Side-chain changes at the interface between a nanobody and a response regulator domain

The surface that the binder covers is a largely helical patch, bordered by loops, on a response regulatory domain-containing protein from Hyphomicrobiales. It mixes exposed hydrophobic side chains with acidic and basic ones. The binder is a 114-residue nanobody, and both chains are numbered sequentially, without an antibody numbering scheme. All structures here are computed, so every effect on binding is a prediction and none is a measurement.

Target sequence: MNIQSILVVDDDENDQFICEYTIRKYDPSIRILKAFDGSEALDILHRETPDAIILDINMPVMNGFEFLDRYAEEFEVHAPVVAMLTSSHLGKDRERAMQYSFVKSYFEKPLQADHLRIMAELLDE

Starting binder sequence: QVQLQESGGGLVQAGGSLRLSCAASGSIPTKVLMGWYRQAPGKQREFVAISAGSKSEYAGSVKGRFTISRDNAKNTVYLQMNSLEPEDTAVYYCNVWTEDGDYWGQGTQVTVSA

Co-folded model of the target and the binder:
Amino acid sequence: MNIQSILVVDDDENDQFICEYTIRKYDPSIRILKAFDGSEALDILHRETPDAIILDINMPVMNGFEFLDRYAEEFEVHAPVVAMLTSSHLGKDRERAMQYSFVKSYFEKPLQADHLRIMAELLDE
Amino acid sequence: QVQLQESGGGLVQAGGSLRLSCAASGSIPTKVLMGWYRQAPGKQREFVAISAGSKSEYAGSVKGRFTISRDNAKNTVYLQMNSLEPEDTAVYYCNVWTEDGDYWGQGTQVTVSA
Repeated sequence: MNIQSILVVDDDENDQFICEYTIRKYDPSIRILKAFDGSEALDILHRETPDAIILDINMPVMNGFEFLDRYAEEFEVHAPVVAMLTSSHLGKDRERAMQYSFVKSYFEKPLQADHLRIMAELLDE
Repeated sequence: QVQLQESGGGLVQAGGSLRLSCAASGSIPTKVLMGWYRQAPGKQREFVAISAGSKSEYAGSVKGRFTISRDNAKNTVYLQMNSLEPEDTAVYYCNVWTEDGDYWGQGTQVTVSA
């Protein structure tokens, strides 16, 4: 199954730019949705459910874990693949993120083609 | 069209340093990603480092040892490689990503001897 849409949640416009070009290089037909904080991400998710969410942990206002809590509590239907994308090497952050049933992967920045391939494979299940 | 010219490769002993340069010429957009990839014999090309605006990102295997930097006035990207190890031996490729294309240099050989 091909990924048709991805929501990228990251407050840093340069990280968003890296993700955009990586996704376009991987498959230019993928529709990219962008949110620059967790609140914007929740607003988008109330209107549509993407095939995947790429989520940064370290964001101001509403960090990635605060977003995951609200996404888990407030939504009955979740994106089939949520992947963390972070610069954190902390084992505690990985363990915490993987507690959410819809979080399927934990990747280190920057986004790479292999990450997208793994996410597409998870969608096939 | 973007054309890339790499330089700075060579032979160095383990623990040594090298600095790679890649000059980009042609029609270069203001919003551009510049980076470095490498390919060892018998392996697939792998990501090393990327620069986007003020953001720099690295492969885990080189983090702390390699530094990417960029001179926008000269459209040149650099890779400072410190604490080199034999496992860093590869052809290093400059890469420039634009919305119009994905451009690659011809590669420069880096060889790290034990």

In the starting model, the binder's L33, in CDR1, lies against the target's helical residues F17, I18 and Y21. From CDR2, K55 forms salt bridges with the target's D12 and D15, while CDR3 places W97 against the target's Y21 and pairs D102 with its K25. In the framework, F47 meets the target's P110 and K63 pairs with its E108. Each design below changes the binder and is compared with the best design so far, initially this starting sequence.

1. Introduced into this binder, L33F/S54R/W97R is a large setback for predicted binding. Beforehand, L33 in CDR1 contacts the target's F17, I18 and Y21, S54 in CDR2 hydrogen-bonds to its N14, and W97 in CDR3 rests against its Y21. The altered binder cannot be placed reliably on the target, so its new contacts are unknown. Crowding at position 33 or the loss of an aromatic ring at 97 could be responsible, but the three changes cannot be separated. None is kept.

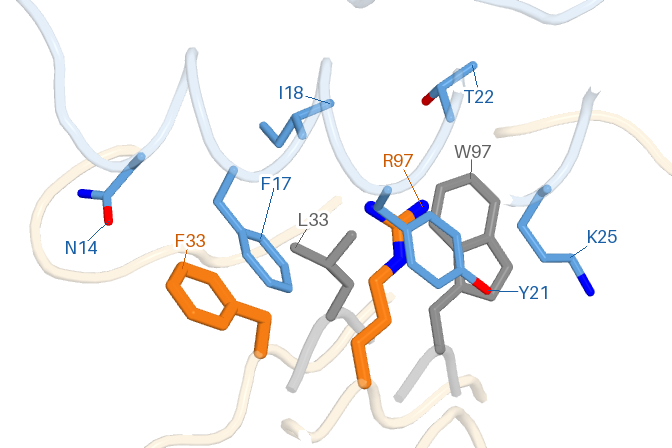
The binder's W97R and L33F changes near target residues F17, I18 and Y21, with old side chains in gray, new ones in orange and target residues in blue. Each close-up shows one of several predicted models, with close polar atoms joined by dashes; a bond that most other predictions lack is treated as absent in the text.

2. Bearing the L33A substitution, the binder is predicted to bind the target less strongly. Leucine reaches across the target's F17, I18 and Y21, whereas alanine touches only F17. The salt bridge from the binder's K63 to the target's E108 also disappears. A methyl group seems too small to cover this hydrophobic face of the helix, and L33 stays.

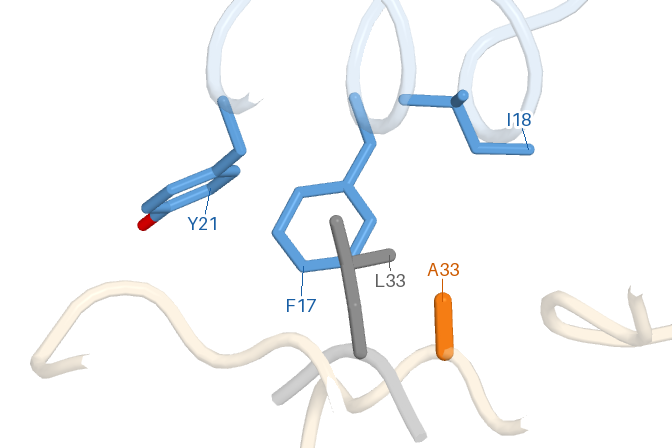
The binder's L33A change beside target residues F17, I18 and Y21.

3. Carrying E99R/G101A/D102E, the binder is expected to bind better than the starting design. All three positions lie in CDR3. E99 has no steady contact, but R99 lies along the target's F17 and E20 and forms a salt bridge with E20, although it also approaches the like charges of R24 and K34. E102 retains the aspartate's salt bridge to the target's K25 and, being longer, also leans against Y21 and hydrogen-bonds to it. Position 101 makes no steady contact before or after. The new contacts plausibly explain the gain, though no single change can be credited, and all three are carried forward.

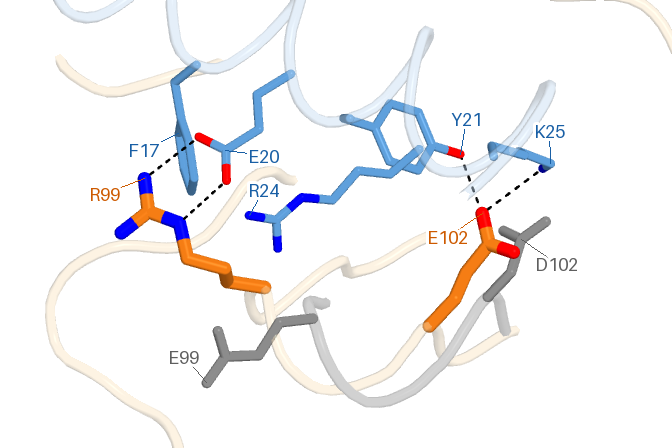
The binder's E99R and D102E changes with target residues F17, E20, Y21, R24 and K25.

4. Introduced into this binder, E57Y is a predicted improvement for binding. The CDR2 glutamate touches the target's loop residues K109 and P110 but holds a negative charge close to its D15. Tyrosine keeps the loop contacts, extends them to D15 and I18, and hydrogen-bonds to D15. Elsewhere, the binder's K55 settles against the target's D12, and A52 loses a backbone hydrogen bond to its N14. Exchanging a likely repulsion for a hydrogen bond, with a ring spanning helix and loop, probably accounts for the benefit. This becomes the best design so far.

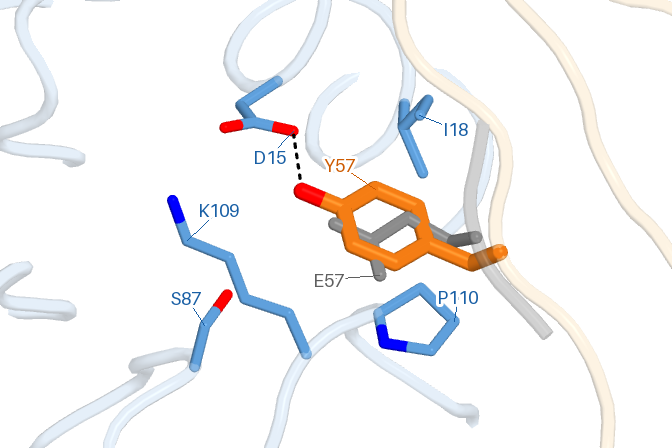
The binder's E57Y change among target residues D15, I18, K109 and P110.

5. Bearing the R99S substitution, the binder has a weaker predicted affinity for the target. Serine only grazes the target's F17 and R24, giving up the arginine's salt bridge to E20 and its close fit along F17 and E20. The binder's E102 also stops resting against the target's Y21. The long, basic side chain apparently earns more than it pays for lying near the target's R24 and K34, and R99 is retained.

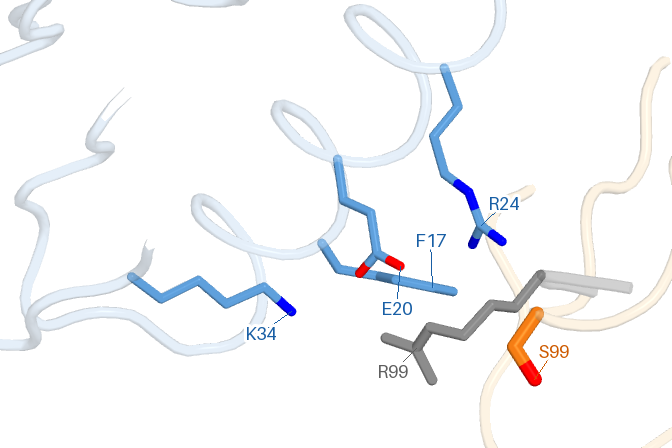
The binder's R99S change near target residues F17, E20, R24 and K34.

6. Carrying Y57I, the binder is predicted to bind far worse than the best design so far. Isoleucine still touches the target's I18 and P110, but it loses K109 and all contact with D15, including the hydrogen bond. The binder's I50 leaves the target's Y21, and although A52 regains its backbone hydrogen bond to N14, this does not compensate. Hydrophobic character alone appears insufficient at position 57, and the change is discarded.

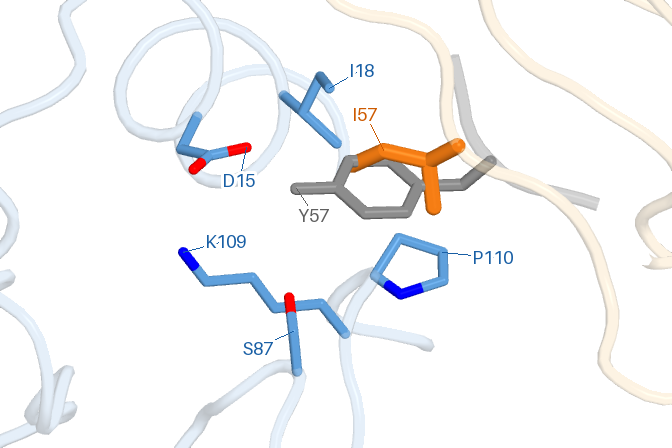
The binder's Y57I change among target residues D15, I18, K109 and P110.

7. Introduced into this binder, N95V is a major setback for computed binding. N95, at the base of CDR3, hydrogen-bonds to the target's Y21, whereas valine has no polar side-chain group and makes no steady contact. The losses spread, as the binder's L33 and I50 part from Y21 and its A52 from I18. The asparagine may therefore help seat the target's tyrosine against the surrounding hydrophobic residues, and it is kept.

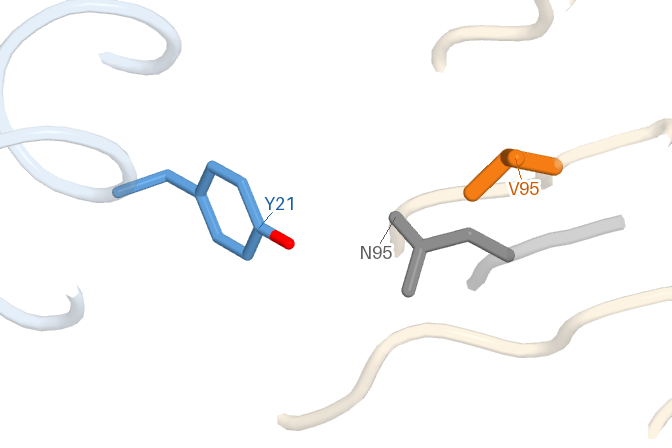
The binder's N95V change beside target residue Y21.

8. Bearing the V32L/Y57K/R99M substitutions, the binder is expected to bind the target much less strongly. V32 in CDR1 only brushes the target's F17, but the other changes remove the ring that hydrogen-bonds to its D15 and the charge that pairs with its E20. No trustworthy arrangement of the complex emerges, so there is no telling whether lysine could pair with D15. The loss belongs to the combination, which is set aside.

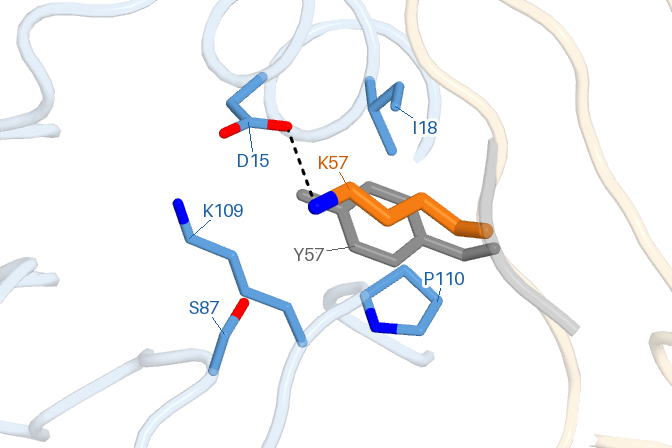
The binder's Y57K change with target residues D15, I18, K109 and P110.

9. Carrying T98N, the binder is predicted to bind better than the best design so far. Neither threonine nor asparagine at this CDR3 position makes steady contact with the target, so the contacts do not explain the gain. An effect on the shape of the loop, between the binder's W97 and R99, is possible but remains conjecture. The change is carried forward.

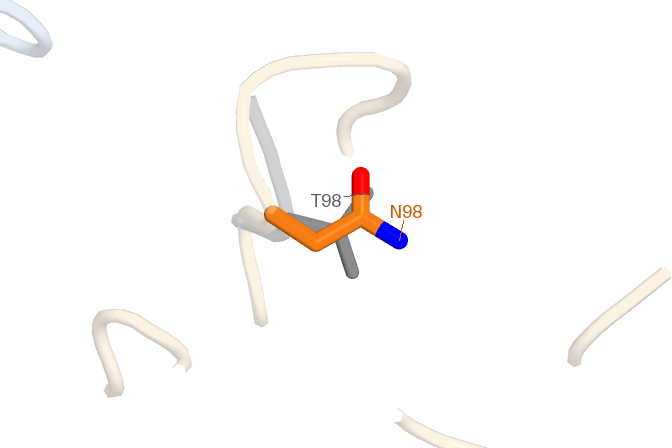
The binder's T98N change, with no target residue close enough to be drawn.

10. Introduced into this binder, S56I is a roughly neutral change for predicted binding. This CDR2 position has no steady target contact with either side chain, so the added hydrophobic bulk has nothing evident to cover. The binder's I50 loses the target's P110, and K63 its salt bridge to E108, at little apparent cost. With nothing gained, S56 remains.

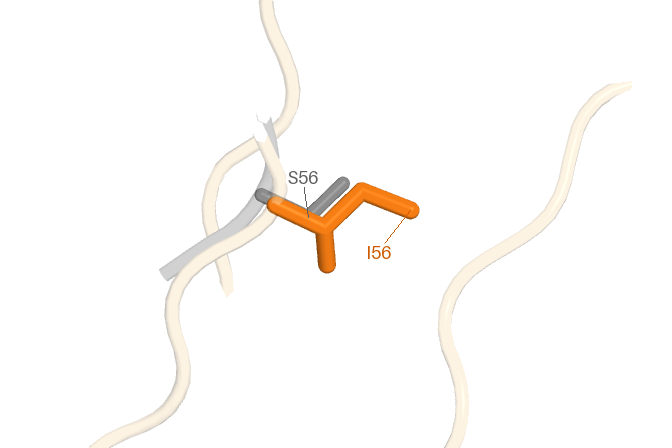
The binder's S56I change, with no target residue near enough to be shown.

11. Bearing the Y57F substitution, the binder is modelled to bind the target less strongly. Phenylalanine preserves the contacts with the target's I18, K109 and P110 but no longer touches or hydrogen-bonds to D15. Because the two side chains differ only by a hydroxyl, this design isolates that group's contribution. The loss is milder than with isoleucine, suggesting that the ring has value of its own. Tyrosine is retained.

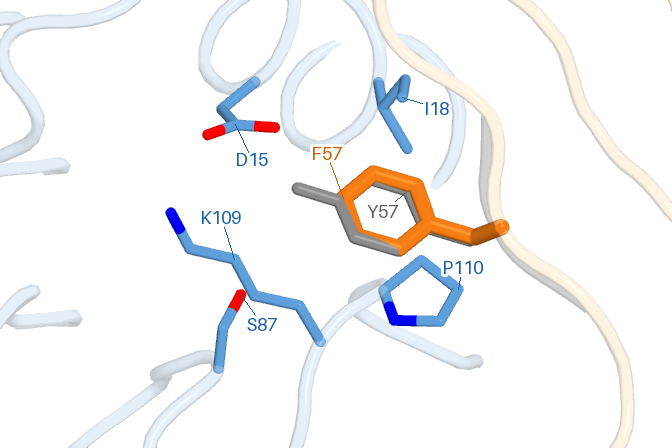
The binder's Y57F change among target residues D15, I18, K109 and P110.

12. Carrying L33S, the binder is expected to bind far worse than the best design so far. Serine scarcely reaches the target's F17 and loses I18 and Y21 altogether. The binder's I50 also comes away from the target's Y21 and P110, and K55 no longer lies snugly against D15. As with alanine, a short side chain seems to leave the hydrophobic patch uncovered, and a polar one probably suits it even less. The change is rejected.

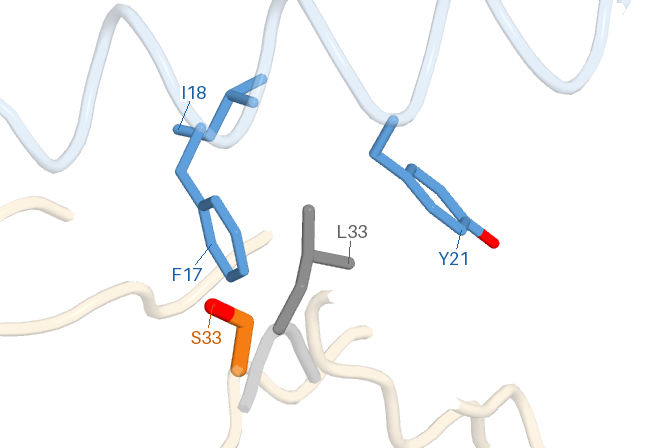
The binder's L33S change beside target residues F17, I18 and Y21.

13. Introduced into this binder, Y57V is a severe setback for predicted binding. Of the tyrosine's partners on the target, valine keeps only P110. New contacts form from the binder's K31 to the target's F17 and, by a hydrogen bond, from Y37 to Y21. However, the binder's I50 loses P110, K63 loses E108, and K55 nears the like charge of the target's K109. Like isoleucine, valine appears too short to link D15 with the loop, and Y57 stays.

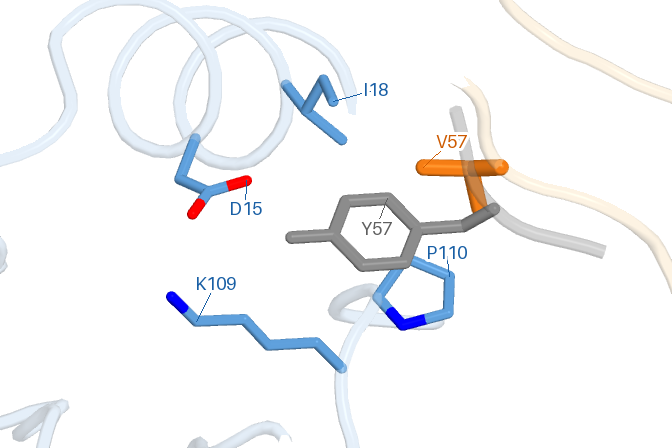
The binder's Y57V change among target residues D15, I18, K109 and P110.

14. Bearing the V32M substitution, the binder has a much weaker predicted affinity for the target. Valine only skims the target's F17, and methionine makes no steady contact, a difference too small to explain the result. The neighbors change more: the binder's L33 shifts toward the target's N14, L33 and I50 lose Y21, A52 loses I18, and K55 approaches K109. Valine may support the CDR1 shape that positions L33, and it is kept.

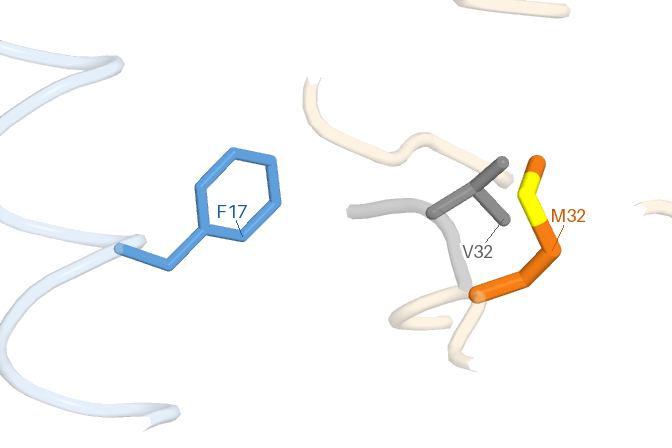
The binder's V32M change near target residue F17.

15. Carrying E102T, the binder is predicted to bind far worse than the best design so far. In that design, E102 both hydrogen-bonds to the target's Y21 and lies against it, while the salt bridge to K25 is no longer seen. Threonine keeps only the hydrogen bond. The binder's L33 and I50 lose Y21, A52 loses I18, L33 and A52 move against the target's N14, and K55 nears K109. A hydrogen bond alone thus seems inadequate, and glutamate's length or charge may help hold the binder in register. E102 remains.

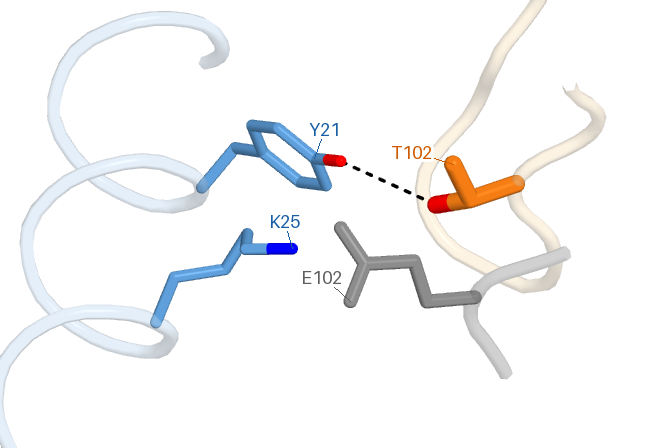
The binder's E102T change with target residues Y21 and K25.

16. Introduced into this binder, V32L/S54Q/W97N is a large setback for modelled binding. W97 spreads over the target's F17, E20 and Y21, whereas asparagine touches only Y21. L32 loses the valine's faint contact with F17, and Q54, like the serine at this stage, merely grazes the target's N14. The binder's I50 also leaves Y21 and P110, and K55 loosens against D15. Loss of the broad indole ring is a plausible cause, but it is not isolated, and another change at position 32 was costly alone. These changes are not kept.

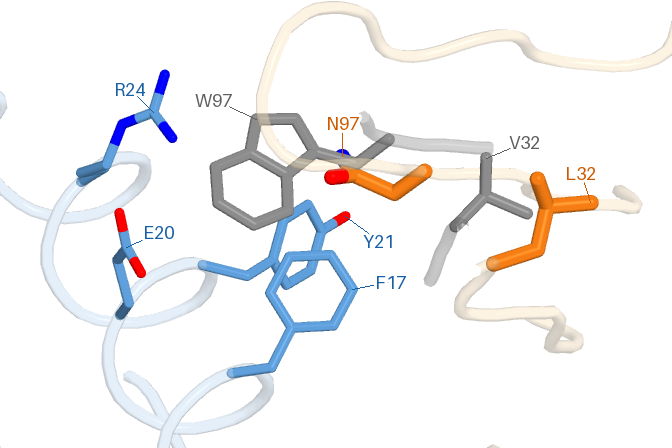
The binder's W97N and V32L changes near target residues F17, E20, Y21 and R24.

The best design overall is design 9, which differs from the start by E57Y/T98N/E99R/G101A/D102E. It is predicted to bind far better than the starting binder, and its interface is modelled with confidence.

Final binder sequence: QVQLQESGGGLVQAGGSLRLSCAASGSIPTKVLMGWYRQAPGKQREFVAISAGSKSYYAGSVKGRFTISRDNAKNTVYLQMNSLEPEDTAVYYCNVWNRDAEYWGQGTQVTVSA

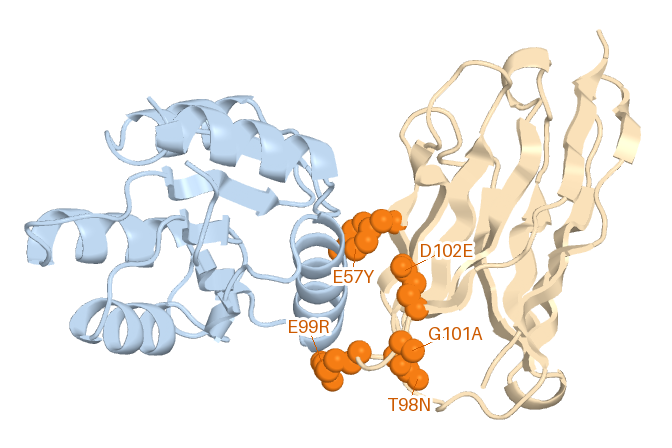
The whole final complex, with the target in pale blue, the binder in pale orange and the side chains that differ from the start as orange spheres.

For this target, the predictions favor a binder that covers the helical face formed by F17, I18 and Y21 and secures the polar groups around it. Binder position 33 calls for a hydrophobic side chain with the reach of leucine, accompanied by I50, A52 and W97, although those three are never tested alone. The target's Y21 is best served by hydrogen bonds from asparagine at 95 and glutamate at 102, the latter long enough to lie against it as well. Position 57 favors tyrosine, which spans the target's I18, K109 and P110 and hydrogen-bonds to D15. Position 99 favors arginine opposite the target's E20, while the binder's K55 stays paired with D12 and D15. Away from direct contact, asparagine is preferred to threonine at 98 for reasons that remain unclear, and position 56 tolerates isoleucine.

The predictions disfavor small side chains at 33 and 99, acidic or branched aliphatic ones at 57, valine at 95 and threonine at 102. They also counsel caution in enlarging V32, since a residue with almost no target contact of its own may still position those that carry the interface.